The target is phosphopantetheine adenylyltransferase from Faecalicoccus.

Target sequence: MKKACFCGTFDPVTQGHLDLIQRATRLFDEVVVVIGVNSDKHTMFPLDQRKKWLEESLKDLCHVTVQAHAGLATEICKEIKANVLIRGVRNGVDLEYEKNMAAMNHLLDPSIETVILLASEDKMHCSSSNVREFLRYNRDVSQMVPACVAKDLKEGGKA

Starting minibinder sequence: QPYDGIDPREVAPEIPPDLTVEMHASGPVPFSDDDDHAGRYMVFFPVRDADGRLRAILQVWVDEDGNVDYRIIRK

A model of the two together, with the target as the first chain:
């Protein structure tokens, strides 16, 4: 049984994340989507909201679960018994960052392999940072996020 | 580049002198999709004992103005 971990902050979850997670289910028997918890990190949305959005967005995918964990990615992988860490990249800047993190994680735990998936061309603009930027300028994000996220943001008075 | 000439021993003087800090193991790379580290670059330095065993990783963050922050991930 091949189990992989897809870690992120998901602030919020995006259509880019959904695309990558769905594609990961074709490569692994189980995908654990992990919200990384860091008490020093400022997020736009609270943890319980981010977790709810992930659970709703992923409910129809088989063998996908959502968890929240603190600690290093390698420690999280050990705790959930996953030997693969999945990361997505959209461009060269992402790749250099993820290559650097993969090198560090491999030094920390050589049993953990990082697998990088390339973002689909039509999802490259769907980053959490772009979503948060659009929200700061009261721009519509409904095409960049899952439907449950878009619905909640409209009901929250975004106009 | 803000990382040119970074001395990891000046950044983290608490690293014991009997350990070896490897230079330029990886980085510097800009952070991506991370509001808390916007405008920052990251590099890490493996810290090894005399036998070559990894004892820690020194992770360093530097902004465009040269301000430095770090953490030590102990093994």
């Amino acid at each position: 049984m091949k189990k992989a971990c897809f870690c992120g902050t998901f602030d919020p979850v995006t259509q880019g994340h959904l695309d990558l997670i769905q594609r990961a289910t074709r490569l692994f028997d189980e995908v654990v989507v992990v919200i990384g918890v860091n008490s020093d990190k400022h997020t736009m949305f609270p943890l319980d909201q981010r977790k709810k959005w992930l659970e709703e967005s992923l409910k129809d995918l088989c063998h996908v679960t959502v968890q929240a964990h603190a600690g290093l990615a390698t420690e999280i992988c050990k705790e959930i018994k996953a030997n693969v860490l999945i990361r997505g990249v959209r461009n060269g800047v992402d790749l250099e960052y993820e290559k650097n993190m993969a090198a560090m994680n491999h030094l920390l735990d050589p049993s953990i392999e990082t697998v990088i998936l390339l973002a689909s061309e039509d999802k490259m603009h769907c980053s959490s940072s772009n979503v948060r930027e659009f929200l700061r300028y009261n721009r519509d994000v409904s095409q960049m996020v899952p439907a449950c996220v878009a619905k909640d943001l409209k009901e929250g008075g975004k106009a | 580049q803000p990382y040119d000439g970074i001395d990891p021993r000046e950044v983290a003087p608490e690293i014991p002198p009997d350990l070896t800090v490897e230079m330029h193991a990886s980085g510097p790379v800009p952070f991506s999709d991370d509001d808390d580290h916007a405008g920052r670059y990251m590099v890490f330095f493996p810290v090894r004992d005399a036998d070559g065993r990894l004892r820690a990783i020194l992770q360093v963050w530097v902004d465009e103005d040269g301000n430095v922050d770090y953490r030590i991930i102990r093994k």

Every structure here, and every gain, loss or tie in binding, is computed rather than measured.

## Design 1

Which is predicted to bind more strongly, the starting binder, our first reference, or a variant changing its leucine 54 to glutamine and isoleucine 57 to serine?

The reference, by far. Its Leu54 rests against target Leu107, and its Ile57 against Met104, Leu107 and Leu108. Polar replacements probably suit this greasy helical patch poorly, but the variant cannot be placed reliably, so its contacts are unknown.

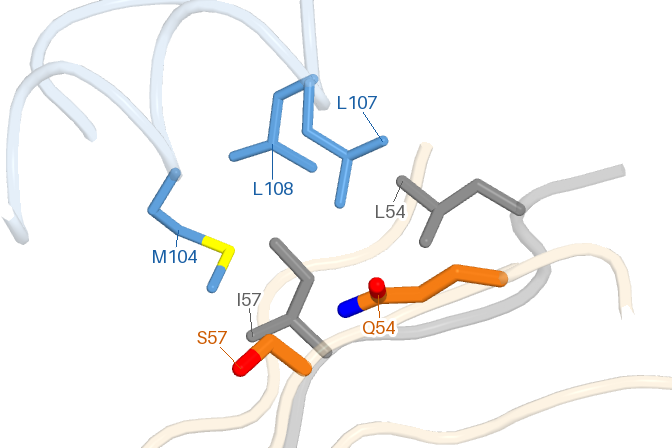
Leucine 54 to glutamine and isoleucine 57 to serine, with old side chains gray, new ones orange, and target Met104, Leu107 and Leu108 blue. These views use one predicted model apiece and draw its polar contacts as dashes; the description keeps to bonds found in a majority of the models.

## Design 2

Does changing binder serine 32 to alanine and aspartate 34 to isoleucine compromise predicted binding?

Yes, it does. Ser32 hydrogen-bonds to target Asp94, whereas alanine only grazes Arg90. Asp34 brushes target Lys41 and Ser129, and isoleucine finds no lasting partner. This loop's polar surroundings may favor polar side chains, though neither substitution is tested alone.

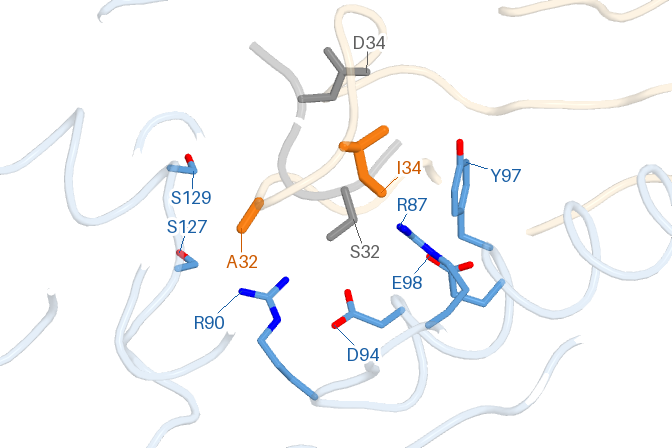
Serine 32 to alanine and aspartate 34 to isoleucine, with target Arg90, Asp94 and Ser129.

## Design 3

True or false: changing binder alanine 25 to serine is expected to favor binding.

True, and this design becomes the reference. Ala25, on the first strand, has no stable contact, while serine hydrogen-bonds to target Asn100. Binder Pro28 also gains contact with target Val93 and Glu96, and Pro30 with Tyr97, although some other contacts lapse. The benefit may come from this resettling as well as the new bond.

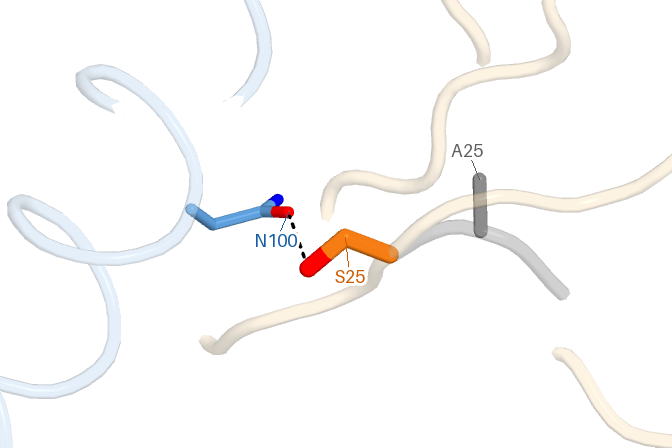
Alanine 25 to serine, with target Asn100.

## Design 4

Which should bind more strongly, the reference or a binder changing aspartate 36 to valine and lysine 75 to arginine?

The reference, by a wide predicted margin. Lys75 hydrogen-bonds to the backbone of target Leu108; arginine keeps the charge but merely skims Leu107 and Leu108. Valine gives up Asp36's faint contact with target Lys41. Binder Ser25 and Ser26 also lose their bonds to target Asn100, so the cost may be spread widely.

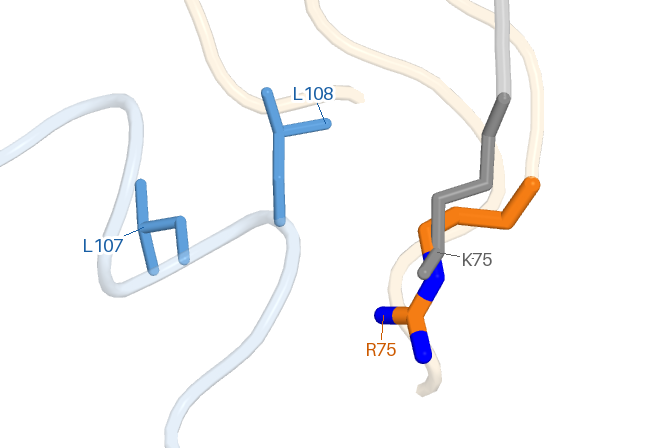
Lysine 75 to arginine, with target Leu107 and Leu108.

## Design 5

Is binding compromised by changing binder phenylalanine 44 to alanine?

Yes, predicted binding falls sharply. From the second strand, Phe44 lies across target Asn100, Ala103 and Met104, while alanine reaches only Met104. Since this substitution stands alone, it suggests that the ring's broad coverage of the helix matters greatly.

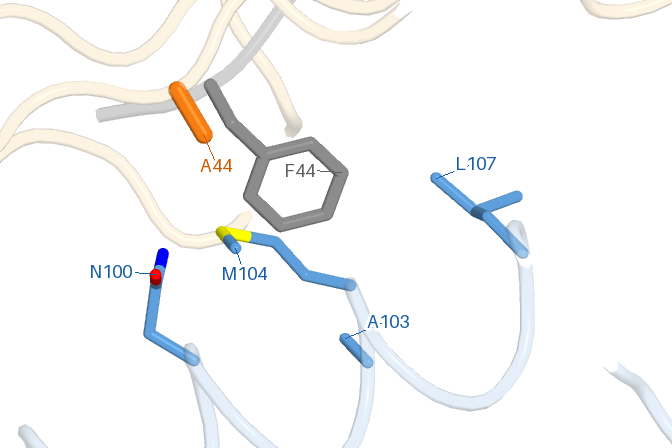
Phenylalanine 44 to alanine, with target Asn100, Ala103, Met104 and Leu107.

## Design 6

True or false: changing binder leucine 54 to alanine and isoleucine 73 to methionine would favor binding.

False; predicted binding is much weaker. Leu54 meets target Leu107, and Ile73, on the fourth strand, meets Leu72 and Met104. Both replacements are nonpolar, so size and shape may matter too, but no dependable model of the complex emerges to show how.

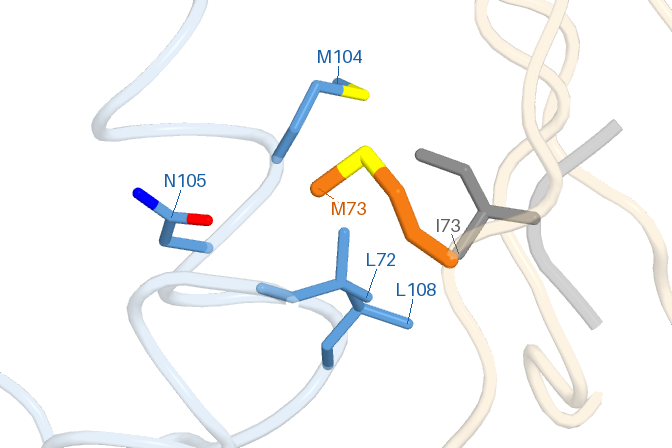
Isoleucine 73 to methionine, with target Leu72, Met104 and Leu108.

## Design 7

How does a binder changing serine 32 to arginine and isoleucine 73 to valine rank against the reference?

They look equivalent in the prediction, so the reference stays. In it, Ser32 hydrogen-bonds to target Arg90 and, through its backbone, Ser129. Arginine instead forms salt bridges with target Asp94 and Glu98 and bonds to the Gly88 backbone, but repulsion from nearby Arg87 and Arg90 may offset this. Val73 keeps target Leu72 and trades Met104 for Leu108.

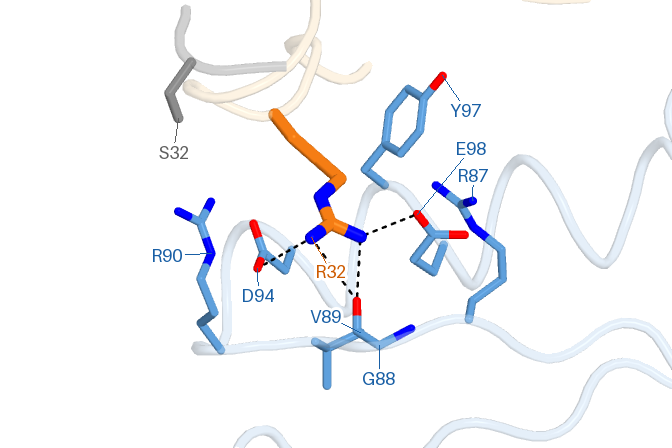
Serine 32 to arginine, with the old binder overlaid on the new pose and target Arg87, Arg90, Asp94 and Glu98.

## Design 8

Does changing binder valine 29 to phenylalanine weaken binding?

Yes, according to the prediction. Val29, on the first strand, sits against target Tyr97, whereas phenylalanine lies against Glu96. Binder Asp34 also loses its links to target Lys41 and Arg132. The ring may be too bulky for the place valine occupies.

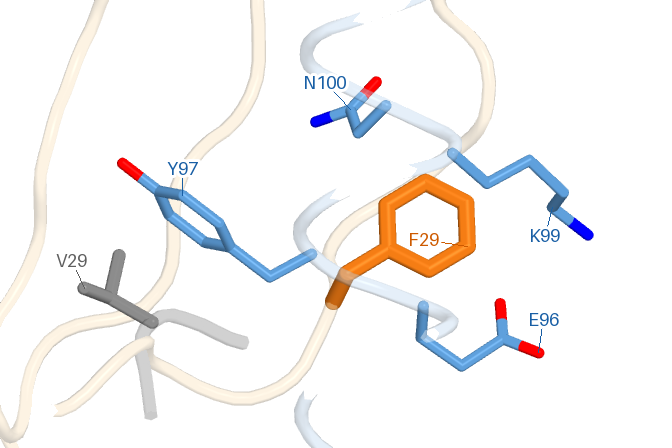
Valine 29 to phenylalanine, overlaid in the new pose, with target Glu96 and Tyr97.

## Design 9

True or false: changing binder proline 30 to isoleucine and lysine 75 to phenylalanine would strengthen binding.

False; modelled binding weakens. Loop residue Pro30 nestles against target Val93, Asp94 and Tyr97, while isoleucine makes only glancing contacts, and the binder shifts. Phe75 touches target Leu108, but its ring cannot replace lysine's hydrogen bond. Either loss could contribute.

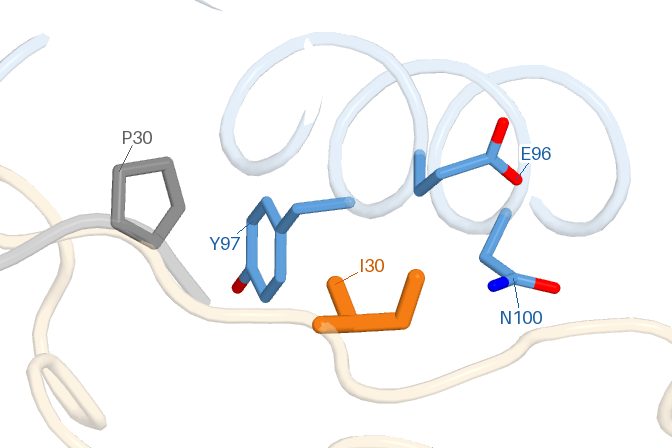
Proline 30 to isoleucine, overlaid in the new pose, with target Glu96, Tyr97 and Asn100.

## Design 10

Which is expected to bind more tightly, the reference or a binder changing aspartate 35 to glycine?

The reference. Its loop residue Asp35 hydrogen-bonds to target Tyr97, while glycine makes no persistent contact. Losing that bond, along with those from binder Ser25 and Ser26 to target Asn100, plausibly explains the decline in this setting.

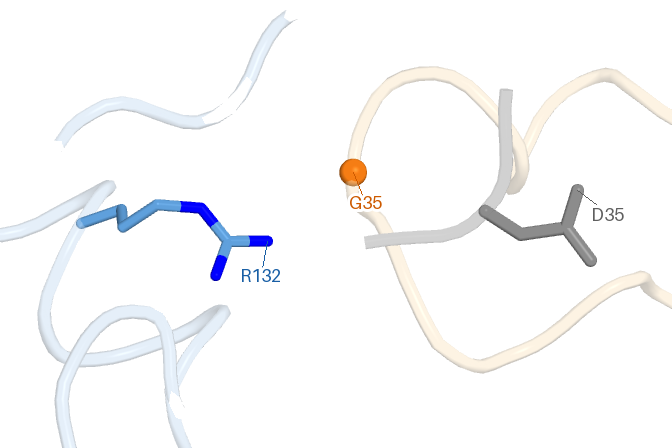
Aspartate 35 to glycine, overlaid in the new pose, with target Arg132.

## Design 11

Does binding suffer on changing binder aspartate 33 to glutamine and aspartate 34 to glutamine?

Yes, it is predicted to. Position 33 has only light contacts either way. Asp34, however, forms a salt bridge with target Arg132 and bonds through its backbone to Lys41, whereas Gln34 just brushes Arg87 and Glu98 as the binder moves. The lost charge pair is a likely contributor.

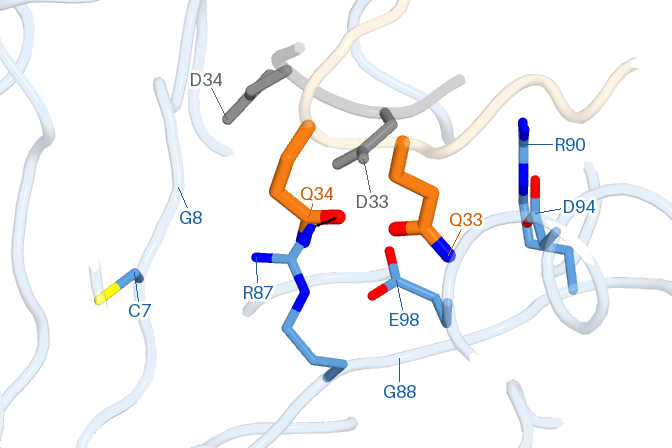
Aspartates 33 and 34 to glutamine, overlaid in the new pose, with target Arg87, Arg90, Asp94 and Glu98.

## Design 12

True or false: changing binder aspartate 34 to serine and arginine 71 to valine would help binding.

False; the computed loss is large. Ser34 keeps neither of aspartate's links to target Lys41 and Arg132, Val71 loses arginine's slight contact with target Leu72, and the binder changes position. This again suggests a role for the acid at 34, although position 71 may share the cost.

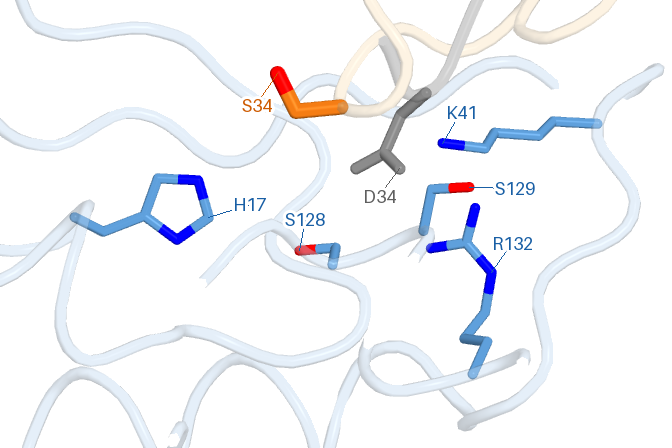
Aspartate 34 to serine, with target Lys41, Ser129 and Arg132.

## Design 13

Which should bind more strongly, the reference or a binder changing phenylalanine 31 to lysine and glutamate 64 to arginine?

The variant is predicted to be stronger and becomes the reference. Neither loop position holds a steady contact with the target before or after, and binder Met42 loses touch with target Met101. The contacts do not explain this gain.

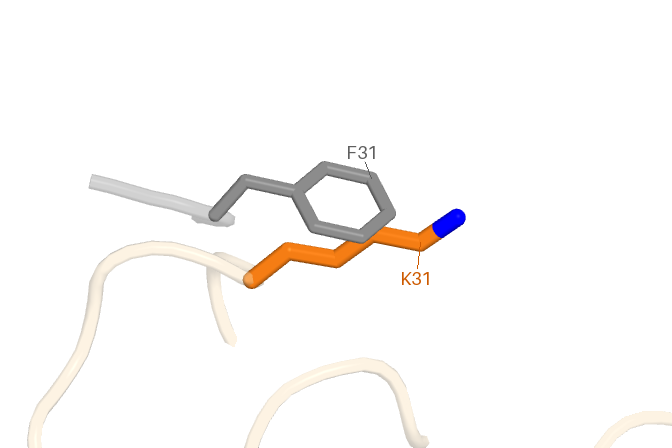
Phenylalanine 31 to lysine, with no target residue near enough to draw.

## Design 14

Does changing binder serine 25 to histidine and arginine 71 to phenylalanine compromise binding?

Yes, severely in the prediction. Histidine loses serine's hydrogen bond to target Asn100, and phenylalanine loses arginine's marginal contact with Leu72. Neither ring finds a stable partner, and binder His24 and Pro28 lose contacts too, suggesting a disturbance along the first strand.

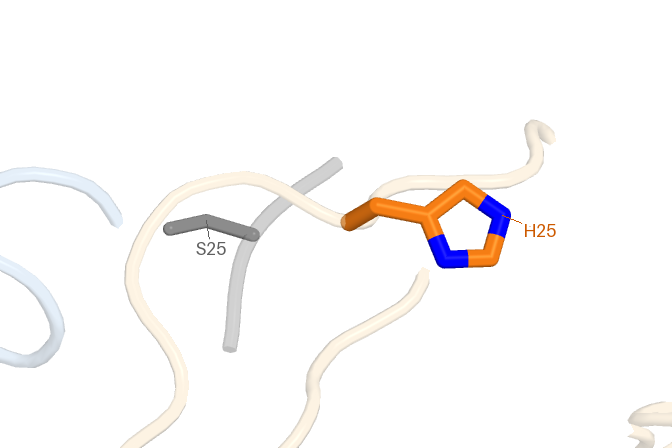
Serine 25 to histidine, overlaid in the new pose, with no target residue within drawing range.

## Design 15

True or false: changing binder aspartate 35 to glycine and proline 46 to valine would favor binding.

True in the prediction, and both substitutions join the reference. On the second strand, Pro46 touches target Leu107, while valine settles against Met104. Binder His24 also moves onto Met104, and Met42 gains target Tyr97 and Met101, although Ser25 loses its bond to Asn100.

Valine generally suits a strand better than proline, and the glycine substitution alone was unfavorable earlier, so valine may drive the gain. That remains uncertain: Asp35 now only grazes target Lys41 and Tyr97, so glycine, which still brushes Lys41, may cost less here.

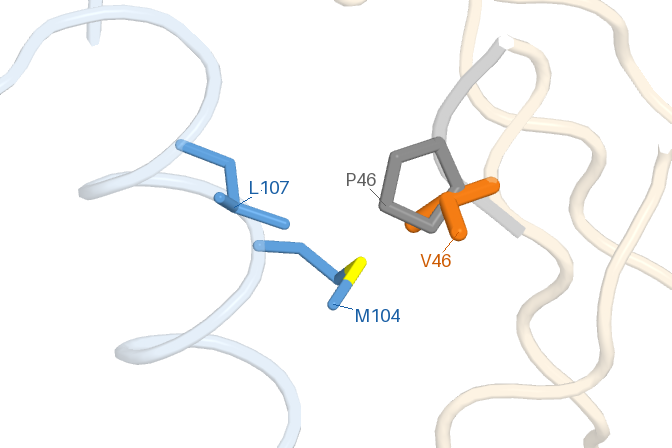
Proline 46 to valine, with target Met104 and Leu107.

## Design 16

How does a binder changing valine 29 to isoleucine and lysine 75 to leucine rank against the reference?

The reference is predicted to bind more strongly. Ile29 preserves valine's contact with target Tyr97. Leu75 leans on target Leu108 but loses the hydrogen bond to its backbone. That seems the likelier cost, though the pair is not separated.

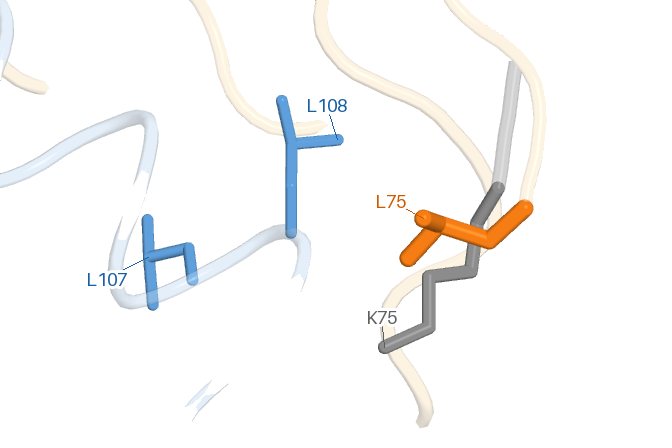
Lysine 75 to leucine, with target Leu107 and Leu108.

## Design 17

Is binding impaired by changing binder serine 26 to glutamate and phenylalanine 44 to tyrosine?

Yes, computed binding declines. Glu26 keeps serine's backbone hydrogen bond to target Asn100. Tyr44 still covers target Asn100 and Met104 and adds bonds to their backbones, but loses Met101. Taking a hydroxyl or a charge out of water may cost more than new bonds repay, though the contacts do not settle the cause.

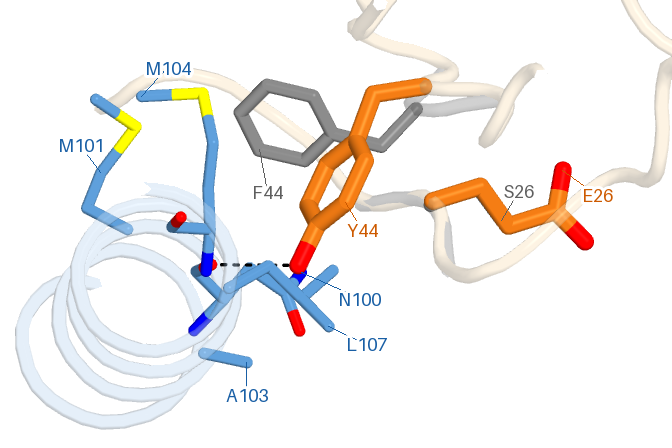
Serine 26 to glutamate and phenylalanine 44 to tyrosine, with target Asn100, Met101 and Met104.

## The resulting binder

Design 15 is the best overall, with far better predicted binding than the start. It carries alanine 25 to serine, phenylalanine 31 to lysine, aspartate 35 to glycine, proline 46 to valine and glutamate 64 to arginine.

Final sequence: QPYDGIDPREVAPEIPPDLTVEMHSSGPVPKSDDGDHAGRYMVFFVVRDADGRLRAILQVWVDRDGNVDYRIIRK

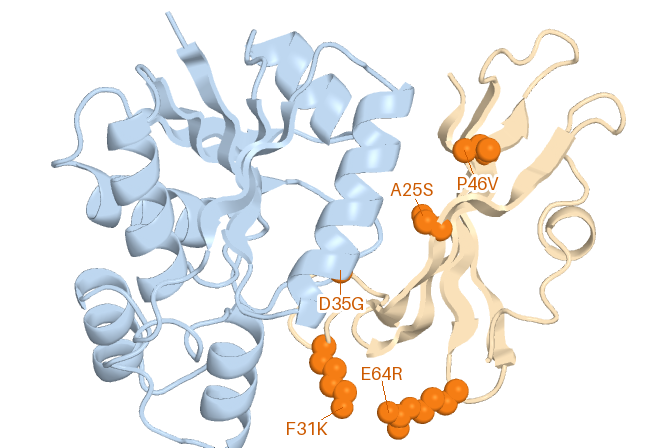
The final complex, with the target pale blue, the binder pale orange and side chains that differ from the start as orange spheres.

## What the target wants

The predictions favor a nonpolar sheet face against the target helix running through Tyr97, Met101, Met104, Leu107 and Leu108. Binder Phe44 is central, supported by Met42, Val46, Ile57, Ile73 and loop residue Leu54. Compact Val29 and Pro30 cover target Tyr97.

Around this face, they favor specific polar partners: binder Asp34 for target Arg132, Ser32 for Arg90, Lys75 for the Leu108 backbone, and the Ser26 backbone for Asn100. Serine is favored over alanine at binder position 25, although its hydrogen bond is absent from the final model. Binder Lys31 and Arg64 help as a pair, for no evident reason.

The predictions argue against shrinking binder Phe44 to alanine or enlarging Val29 to phenylalanine. Less directly, since those substitutions come in pairs, they discourage small or polar residues at 54 and 57, removing the charge at 34, and replacing Lys75, even with arginine.